# Shaping a minibinder against a bacterial multi-ubiquitin domain-containing protein

The target is a bacterial multi-ubiquitin domain-containing protein, or possibly one domain of it. The site combines a short stretch of strand with neighboring loops, and a 94-residue minibinder meets it through helices 3 and 4.

Target sequence: MNDHKITILINQTPYHFEQDTLSPQNFRDAVHAPGEYEVWQILKSPDPEGQLPKDDLQVTSEVLIKSGQHYRVVPPGTFGGTDGV

Starting binder: SEAERARRRRLRKLLRKAIRRLQRLLRGGVDLKSEEYKNAVNRIANLLKQLGILYYYADYINLFREIGDEKELIDIVDNFGKYVESYNEAEERQ

Modelled complex:
Amino acid sequence: MNDHKITILINQTPYHFEQDTLSPQNFRDAVHAPGEYEVWQILKSPDPEGQLPKDDLQVTSEVLIKSGQHYRVVPPGTFGGTDGV
Amino acid sequence: SEAERARRRRLRKLLRKAIRRLQRLLRGGVDLKSEEYKNAVNRIANLLKQLGILYYYADYINLFREIGDEKELIDIVDNFGKYVESYNEAEERQ
Repeated sequence: MNDHKITILINQTPYHFEQDTLSPQNFRDAVHAPGEYEVWQILKSPDPEGQLPKDDLQVTSEVLIKSGQHYRVVPPGTFGGTDGV
Repeated sequence: SEAERARRRRLRKLLRKAIRRLQRLLRGGVDLKSEEYKNAVNRIANLLKQLGILYYYADYINLFREIGDEKELIDIVDNFGKYVESYNEAEERQ
């Protein structure tokens, strides 16, 4: 039963998938989030000061996943925009 | 202080070397149950602890110990290495 191909982190929790593409809805379903939640790929570590990485990429269509990638599924307005310049 | 910044810079360099060693072991087909593999993982965990960032990366350390597929682990360590590189860049910025 442990025959999985890809392990990613979503909201700092490991999830196992037997497929290598995920839609935004697949991410939301994995964490039981409502459909208005945004999906973001985390591309950099947090700053030592605890600020969020600036270069995160919102997932708006199917993406290829690879083991060890980190994603967040969050309420609308949590990430994004140009605030904090 | 300059001394603490120099110590942390040294630790970051050792962490990068430790990650590269783990990558080489995995690509060379190391036995995932061996003391050699376990020691390589533990060294990374200890360096993260000394840098005060183990909390951010503990899940990766758990994956290095849990996953039994070397091909998958190569990908996981590569992605972990990307996050460490971005941490290094953020630290050098201050």

Initially, the binder's helix 3 sets Tyr60 against target Leu9 and Gly68, while its Tyr57 hydrogen-bonds to target Ser45. Helix 4 runs from the target's Thr7 and Ser67 toward the loop around Lys44.

All structures and binding changes here come from computational predictions, not measurements. Each mutant is built on the best design so far, the incumbent, and compared with it.

## The target strand and the length of helix 4

For the mutant pairing Glu72→Phe with Asp75→Glu, predicted affinity falls relative to the starting design. On helix 4, Glu72 hydrogen-bonds to target Thr7 and Ser67, while Asp75 only grazes target Lys66 and Ser67. The mutant cannot be placed reliably. Phenylalanine's inability to make those bonds is a plausible cause, but the two replacements are not separated.

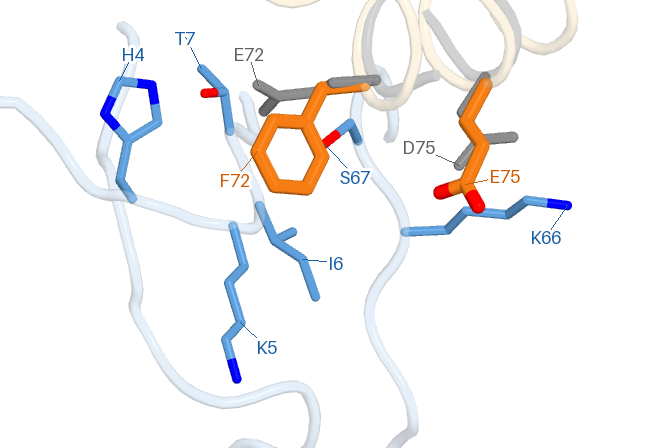
Glu72→Phe and Asp75→Glu laid onto the earlier pose near target Thr7, Lys66 and Ser67, with old side chains gray, new ones orange and target residues blue. Here and below, any dashes link polar atoms that lie close in one sampled model; the text follows the consensus of the predictions, so the two can differ.

The bottom line on Leu63→Ala is poorer predicted binding. Leu63, on helix 3, rests against Thr7 in the target strand. Alanine is probably too short to reach the strand, though the mutant's position is uncertain.

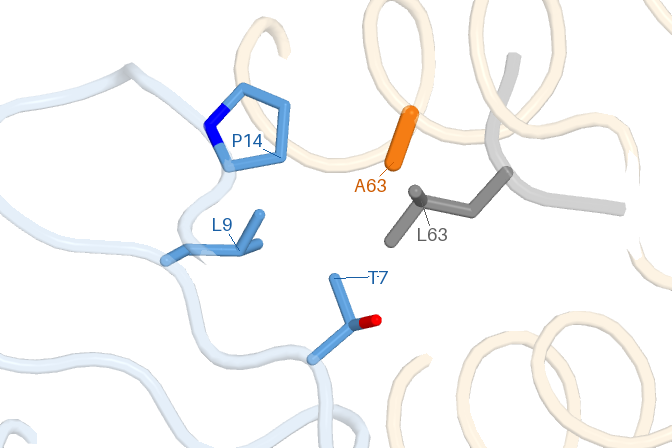
Leu63→Ala beside target Thr7, Leu9 and Pro14.

In the Leu63→Tyr mutant, the binder's modelled hold on the target is weaker. No dependable arrangement emerges. A broad, rigid ring may fit badly where leucine meets target Thr7, so extra bulk alone does not seem to help.

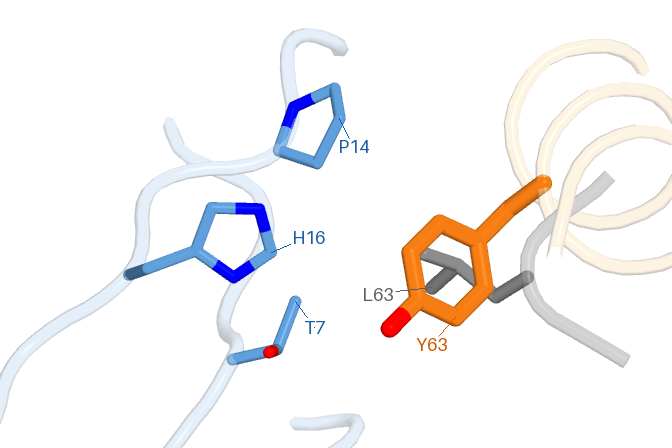
Leu63→Tyr beside target Thr7, Pro14 and His16.

With Glu72→Asp and Tyr87→Thr in place, predicted binding is weaker than the incumbent's. Aspartate keeps the charge but is one carbon shorter, and may fall short of target Thr7 and Ser67. Tyr87, farther along helix 4, only brushes target Ser45. With two changes and an unresolved complex, neither can be singled out.

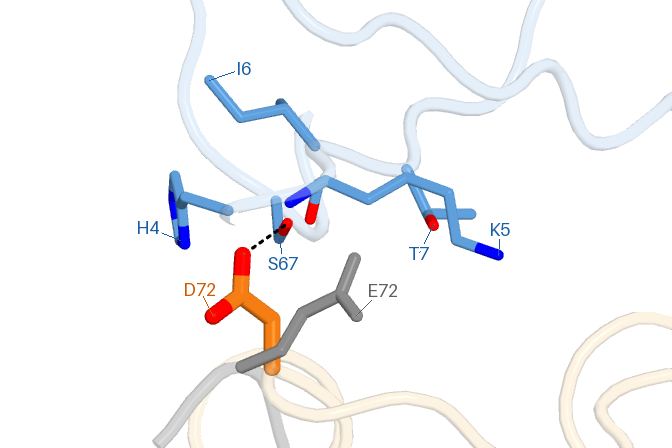
Glu72→Asp near target Lys5, Thr7 and Ser67.

The computed effect of Val84→Ala is neutral for binding. Neither side chain keeps a steady contact with the target from this helix 4 position, which may explain the indifference. Valine stays.

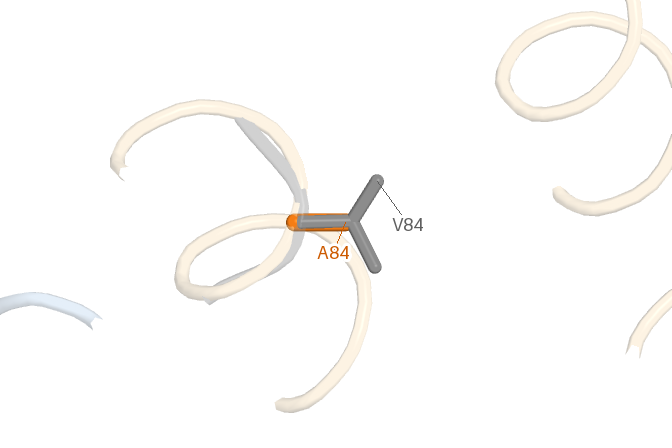
Val84→Ala, with no target residue near enough to draw.

For the Tyr83→Ile mutant, predicted affinity drops. Tyr83, on helix 4, nestles among target Ile42, Leu43, Lys44 and His70, and hydrogen-bonds to the backbones of Ile42 and His70. Isoleucine has neither the ring nor the hydroxyl, a likely reason this mutant finds no convincing fit.

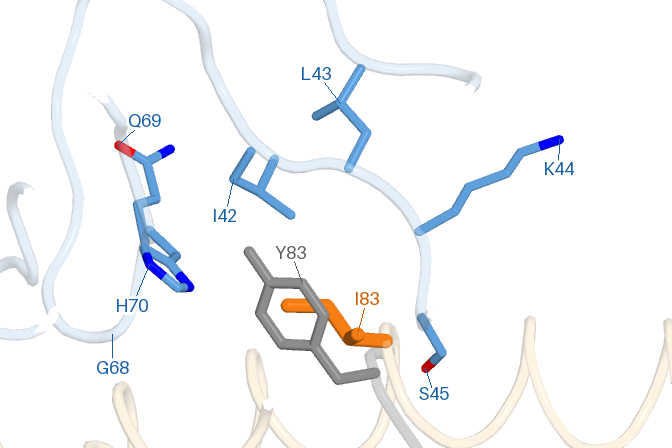
Tyr83→Ile among target Ile42, Leu43, Lys44 and His70.

The bottom line on Leu63→Met is improved predicted binding. Where leucine touches target Thr7, methionine lies against target Leu9. Its flexible, unbranched chain plausibly reaches this hydrophobic patch in a way that alanine and tyrosine cannot. Elsewhere, binder Tyr87 picks up target Pro48, and binder Ile76 loses target Gly68. This mutant becomes the incumbent.

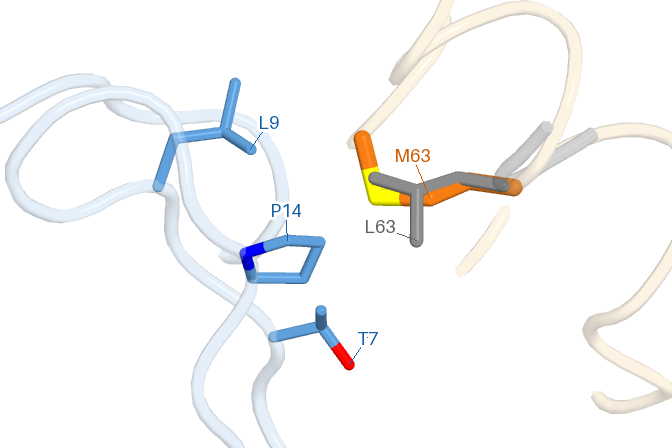
Leu63→Met beside target Thr7, Leu9 and Pro14.

In the Asn79→Lys mutant, the predicted hold is far weaker. Asn79, on helix 4, hydrogen-bonds to the backbone of target Ser67 and sits against Gly68. The new geometry is unreliable, but a long, positively charged side chain probably suits this close approach to the backbone poorly.

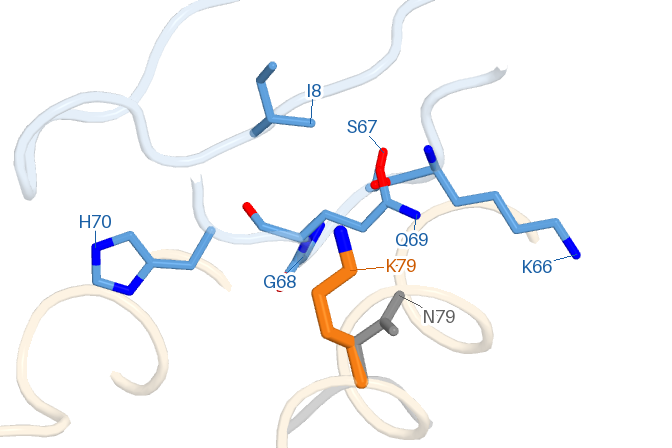
Asn79→Lys laid onto the earlier pose near target Lys66, Ser67 and Gly68.

## Helix 3 and the loop that follows

With Tyr56→Asp in place, modelled binding is weaker than the incumbent's. The tyrosine lies against target Ser45 and Pro46, whereas aspartate makes no lasting contact, suggesting that this surface prefers a large ring to a small charge. Binder Ser86 gains packing against target Ser45, but binder Tyr83 loses its links to target Leu43 and Ser45, and binder Tyr87 leaves target Pro48.

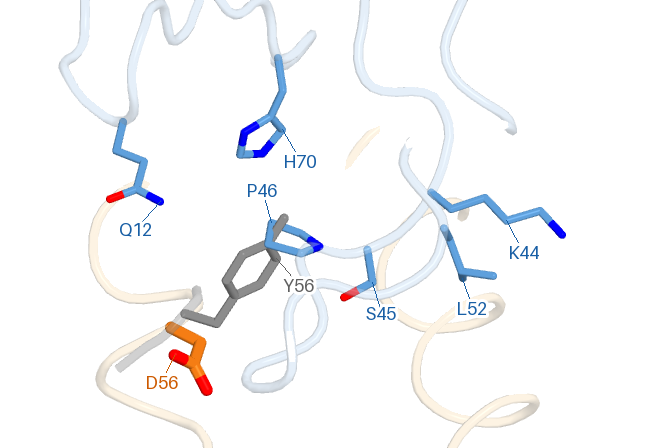
Tyr56→Asp near target Gln12, Ser45, Pro46 and His70.

The computed effect of Asp59→Pro is favorable for binding. Both residues touch target Leu9, and a nonpolar ring may be a better neighbor for leucine than a carboxylate is. Proline often disrupts helices, but here it may adjust the backbone usefully: binder Tyr56 gains packing and a backbone hydrogen bond with target Gln12, and binder Asp75 meets target Lys66. Binder Tyr83's backbone bond to target Ser45 and binder Tyr87's contact with target Pro48 are lost. Pro59 joins Met63 in the incumbent.

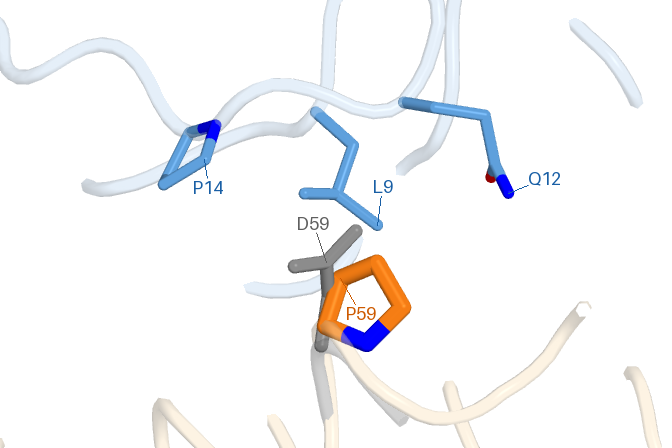
Asp59→Pro beside target Leu9, Gln12 and Pro14.

For the Asp69→Tyr mutant, predicted affinity falls sharply. Asp69, in a binder loop, only skims target His4, and tyrosine finds no steady partner. Yet the binder shifts, losing contacts from its Tyr56, Tyr83 and Ser86 to target Gln12, Ile42 and Ser45, respectively. The local contacts do not explain this. Perhaps aspartate helps shape the connection between the helices.

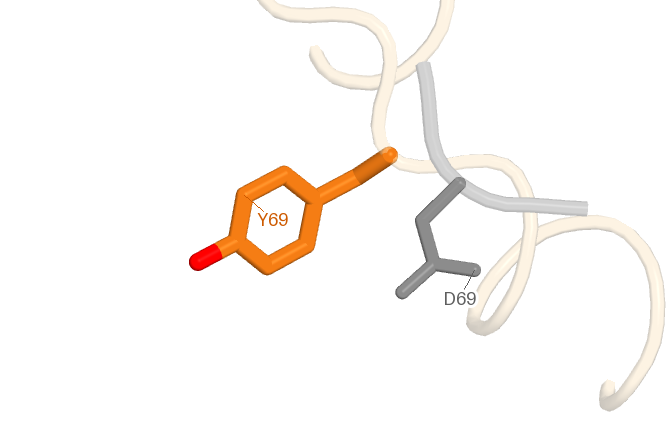
Asp69→Tyr, with the old binder laid onto the new pose and no target residue near enough to draw.

## The target loops around Ser67 and Ser45

The bottom line on Asp75→Arg is much poorer predicted binding. Asp75 now rests against target Lys66 and Ser67, while arginine scarcely reaches Ser67. Binder Tyr56 also loses its packing with target Gln12. Reversing the charge beside a lysine probably turns attraction into repulsion.

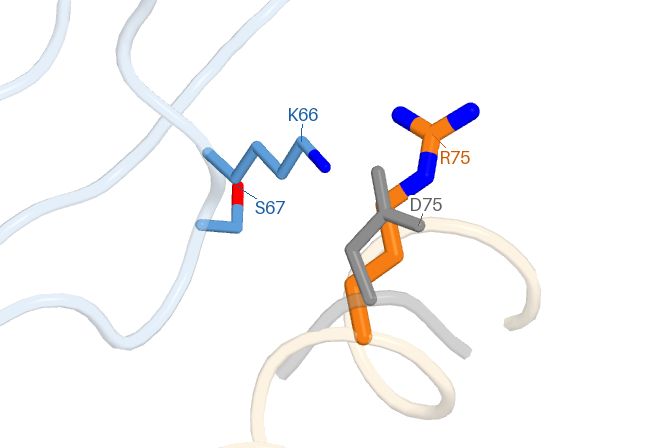
Asp75→Arg beside target Lys66 and Ser67.

In the Ser86→Trp mutant, the modelled hold is weaker. Both side chains touch target Lys44 from helix 4, but only serine hydrogen-bonds to the backbone of target Ser45. Binder Tyr56 and Tyr57 gain contacts with target Pro48 and Pro46, respectively, while Tyr56 loses its backbone bond to target Gln12. The extra packing apparently fails to repay the lost bonds.

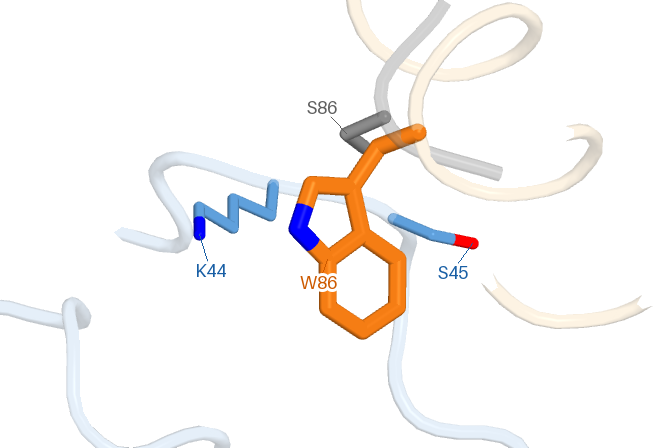
Ser86→Trp beside target Lys44 and Ser45.

With Tyr56→Trp and Asp75→Ser in place, predicted binding is about the same as the incumbent's. Position 56 trades target Gln12, Pro46 and His70 for Asp47 and Pro48. Position 75 gives up target Lys66 but gains a hydrogen bond to the Ser67 backbone. Binder Tyr57 and Tyr83 reach target Pro46, while binder Ser86 loses its bond to target Ser45. Gains and losses may cancel, and neither replacement is kept.

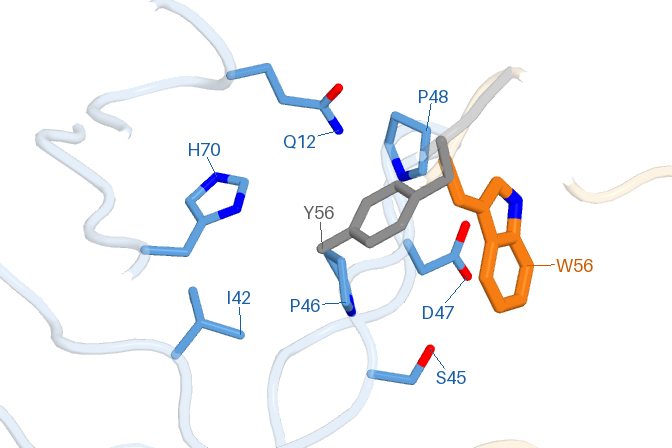
Tyr56→Trp near target Gln12, Pro46, Asp47, Pro48 and His70.

## Around target Thr7 and beyond the contact surface

The computed effect of Glu72→Ala is unfavorable for binding. Alanine merely brushes target Lys5 and Ser67, and the hydrogen bonds to target Thr7 and Ser67 disappear. Binder Tyr56 also lets go of target Gln12, although binder Tyr87 regains target Pro48. This single replacement supports what the earlier pairs only suggest: glutamate's bridge between strand and loop seems to matter.

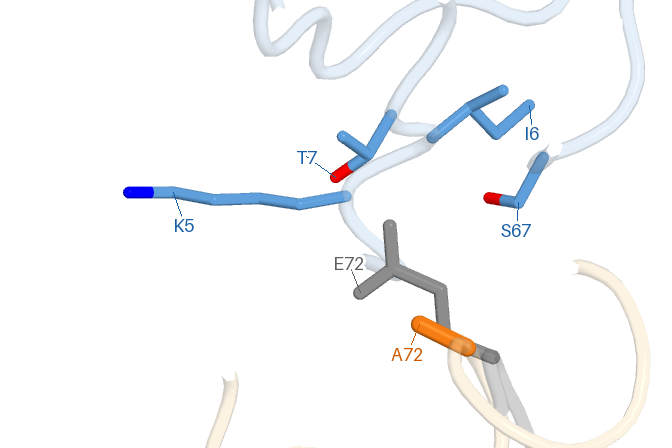
Glu72→Ala near target Lys5, Ile6, Thr7 and Ser67.

For the mutant combining Leu14→Glu and Asn88→Leu, predicted affinity rises. Neither position, on helices 1 and 4 respectively, steadily touches the target before or after. Elsewhere, binder Tyr56 gains packing against target Ser45 but loses its backbone bond to target Gln12. Binder Tyr83 recovers its backbone bond to target Ser45, and binder Tyr87 meets target Pro48. The benefit appears indirect and cannot be assigned to either replacement. Both enter the incumbent.

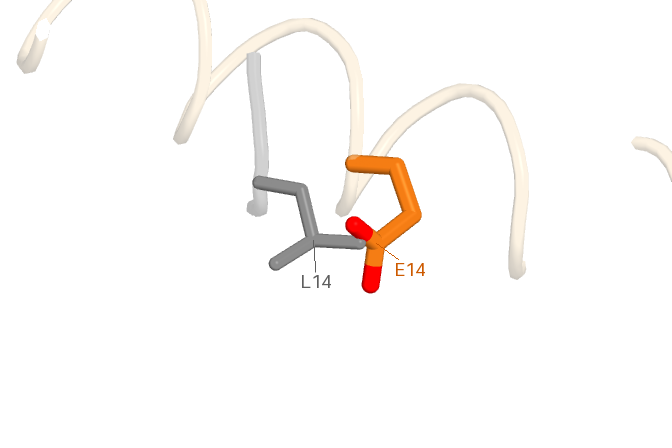
Leu14→Glu, with no target residue near enough to draw.

The bottom line on Glu72→Ala, made on this new incumbent, is poorer predicted binding. The hydrogen bonds to target Thr7 and Ser67 vanish again, leaving a faint touch on Ser67. Binder Ile67 gains contact with target Thr7 as binder Met63 loses it, and binder Tyr56 slips off target Gln12 and Ser45. The preference for glutamate holds in both backgrounds.

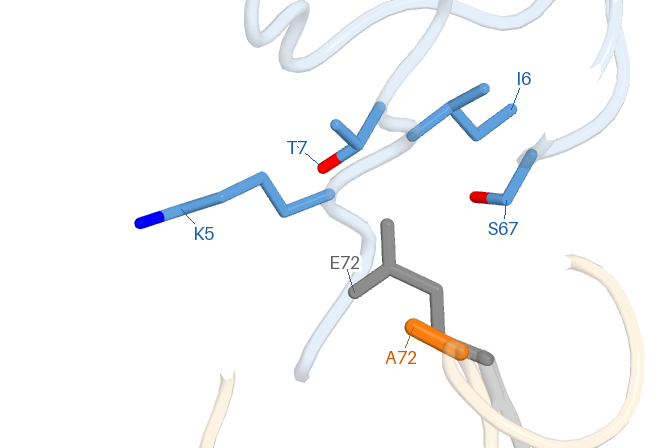
Glu72→Ala beside target Lys5, Ile6, Thr7 and Ser67.

## The whole interface

The best design carries Leu14→Glu, Asp59→Pro, Leu63→Met and Asn88→Leu. It is predicted to bind far better than the starting design, and its interface is modelled with confidence.

Final binder: SEAERARRRRLRKELRKAIRRLQRLLRGGVDLKSEEYKNAVNRIANLLKQLGILYYYAPYINMFREIGDEKELIDIVDNFGKYVESYLEAEERQ

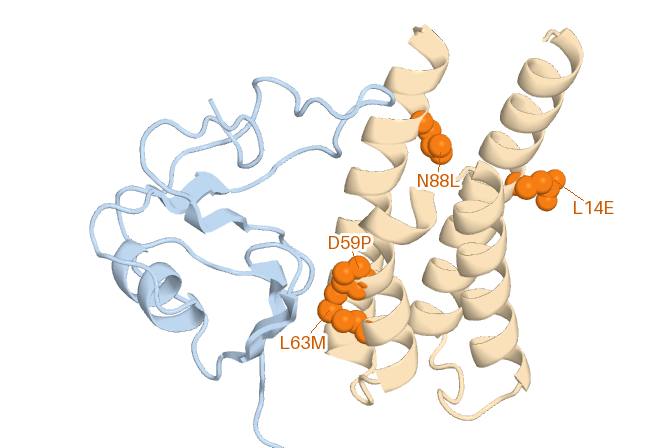
The final complex, with the target pale blue, the binder pale orange and side chains that differ from the start as orange spheres.

Against the target strand, the predictions favor nonpolar side chains of suitable shape: binder Pro59 on target Leu9, and a flexible Met63, which ends up touching both target Thr7 and Leu9. Against the loops around target Ser45 and His70, they favor tyrosine at binder position 83 and probably an aromatic ring at 56. Binder Tyr57, Tyr60 and Ile76 also line the interface, though no mutant tests them.

The favored polar residues on the binder match reach and charge to their partners: glutamate at 72 to bridge target Thr7 and Ser67, compact asparagine at 79 and serine at 86 to bond to the target's backbone, and aspartate at 75 beside target Lys66. The predictions argue against positive charge at binder positions 75 and 79, alanine or tyrosine at 63, aspartate at 56, isoleucine at 83, tryptophan at 86 and a shortened side chain at 72. They also favor keeping the binder's loop residue Asp69 over tyrosine, even though it hardly touches the target.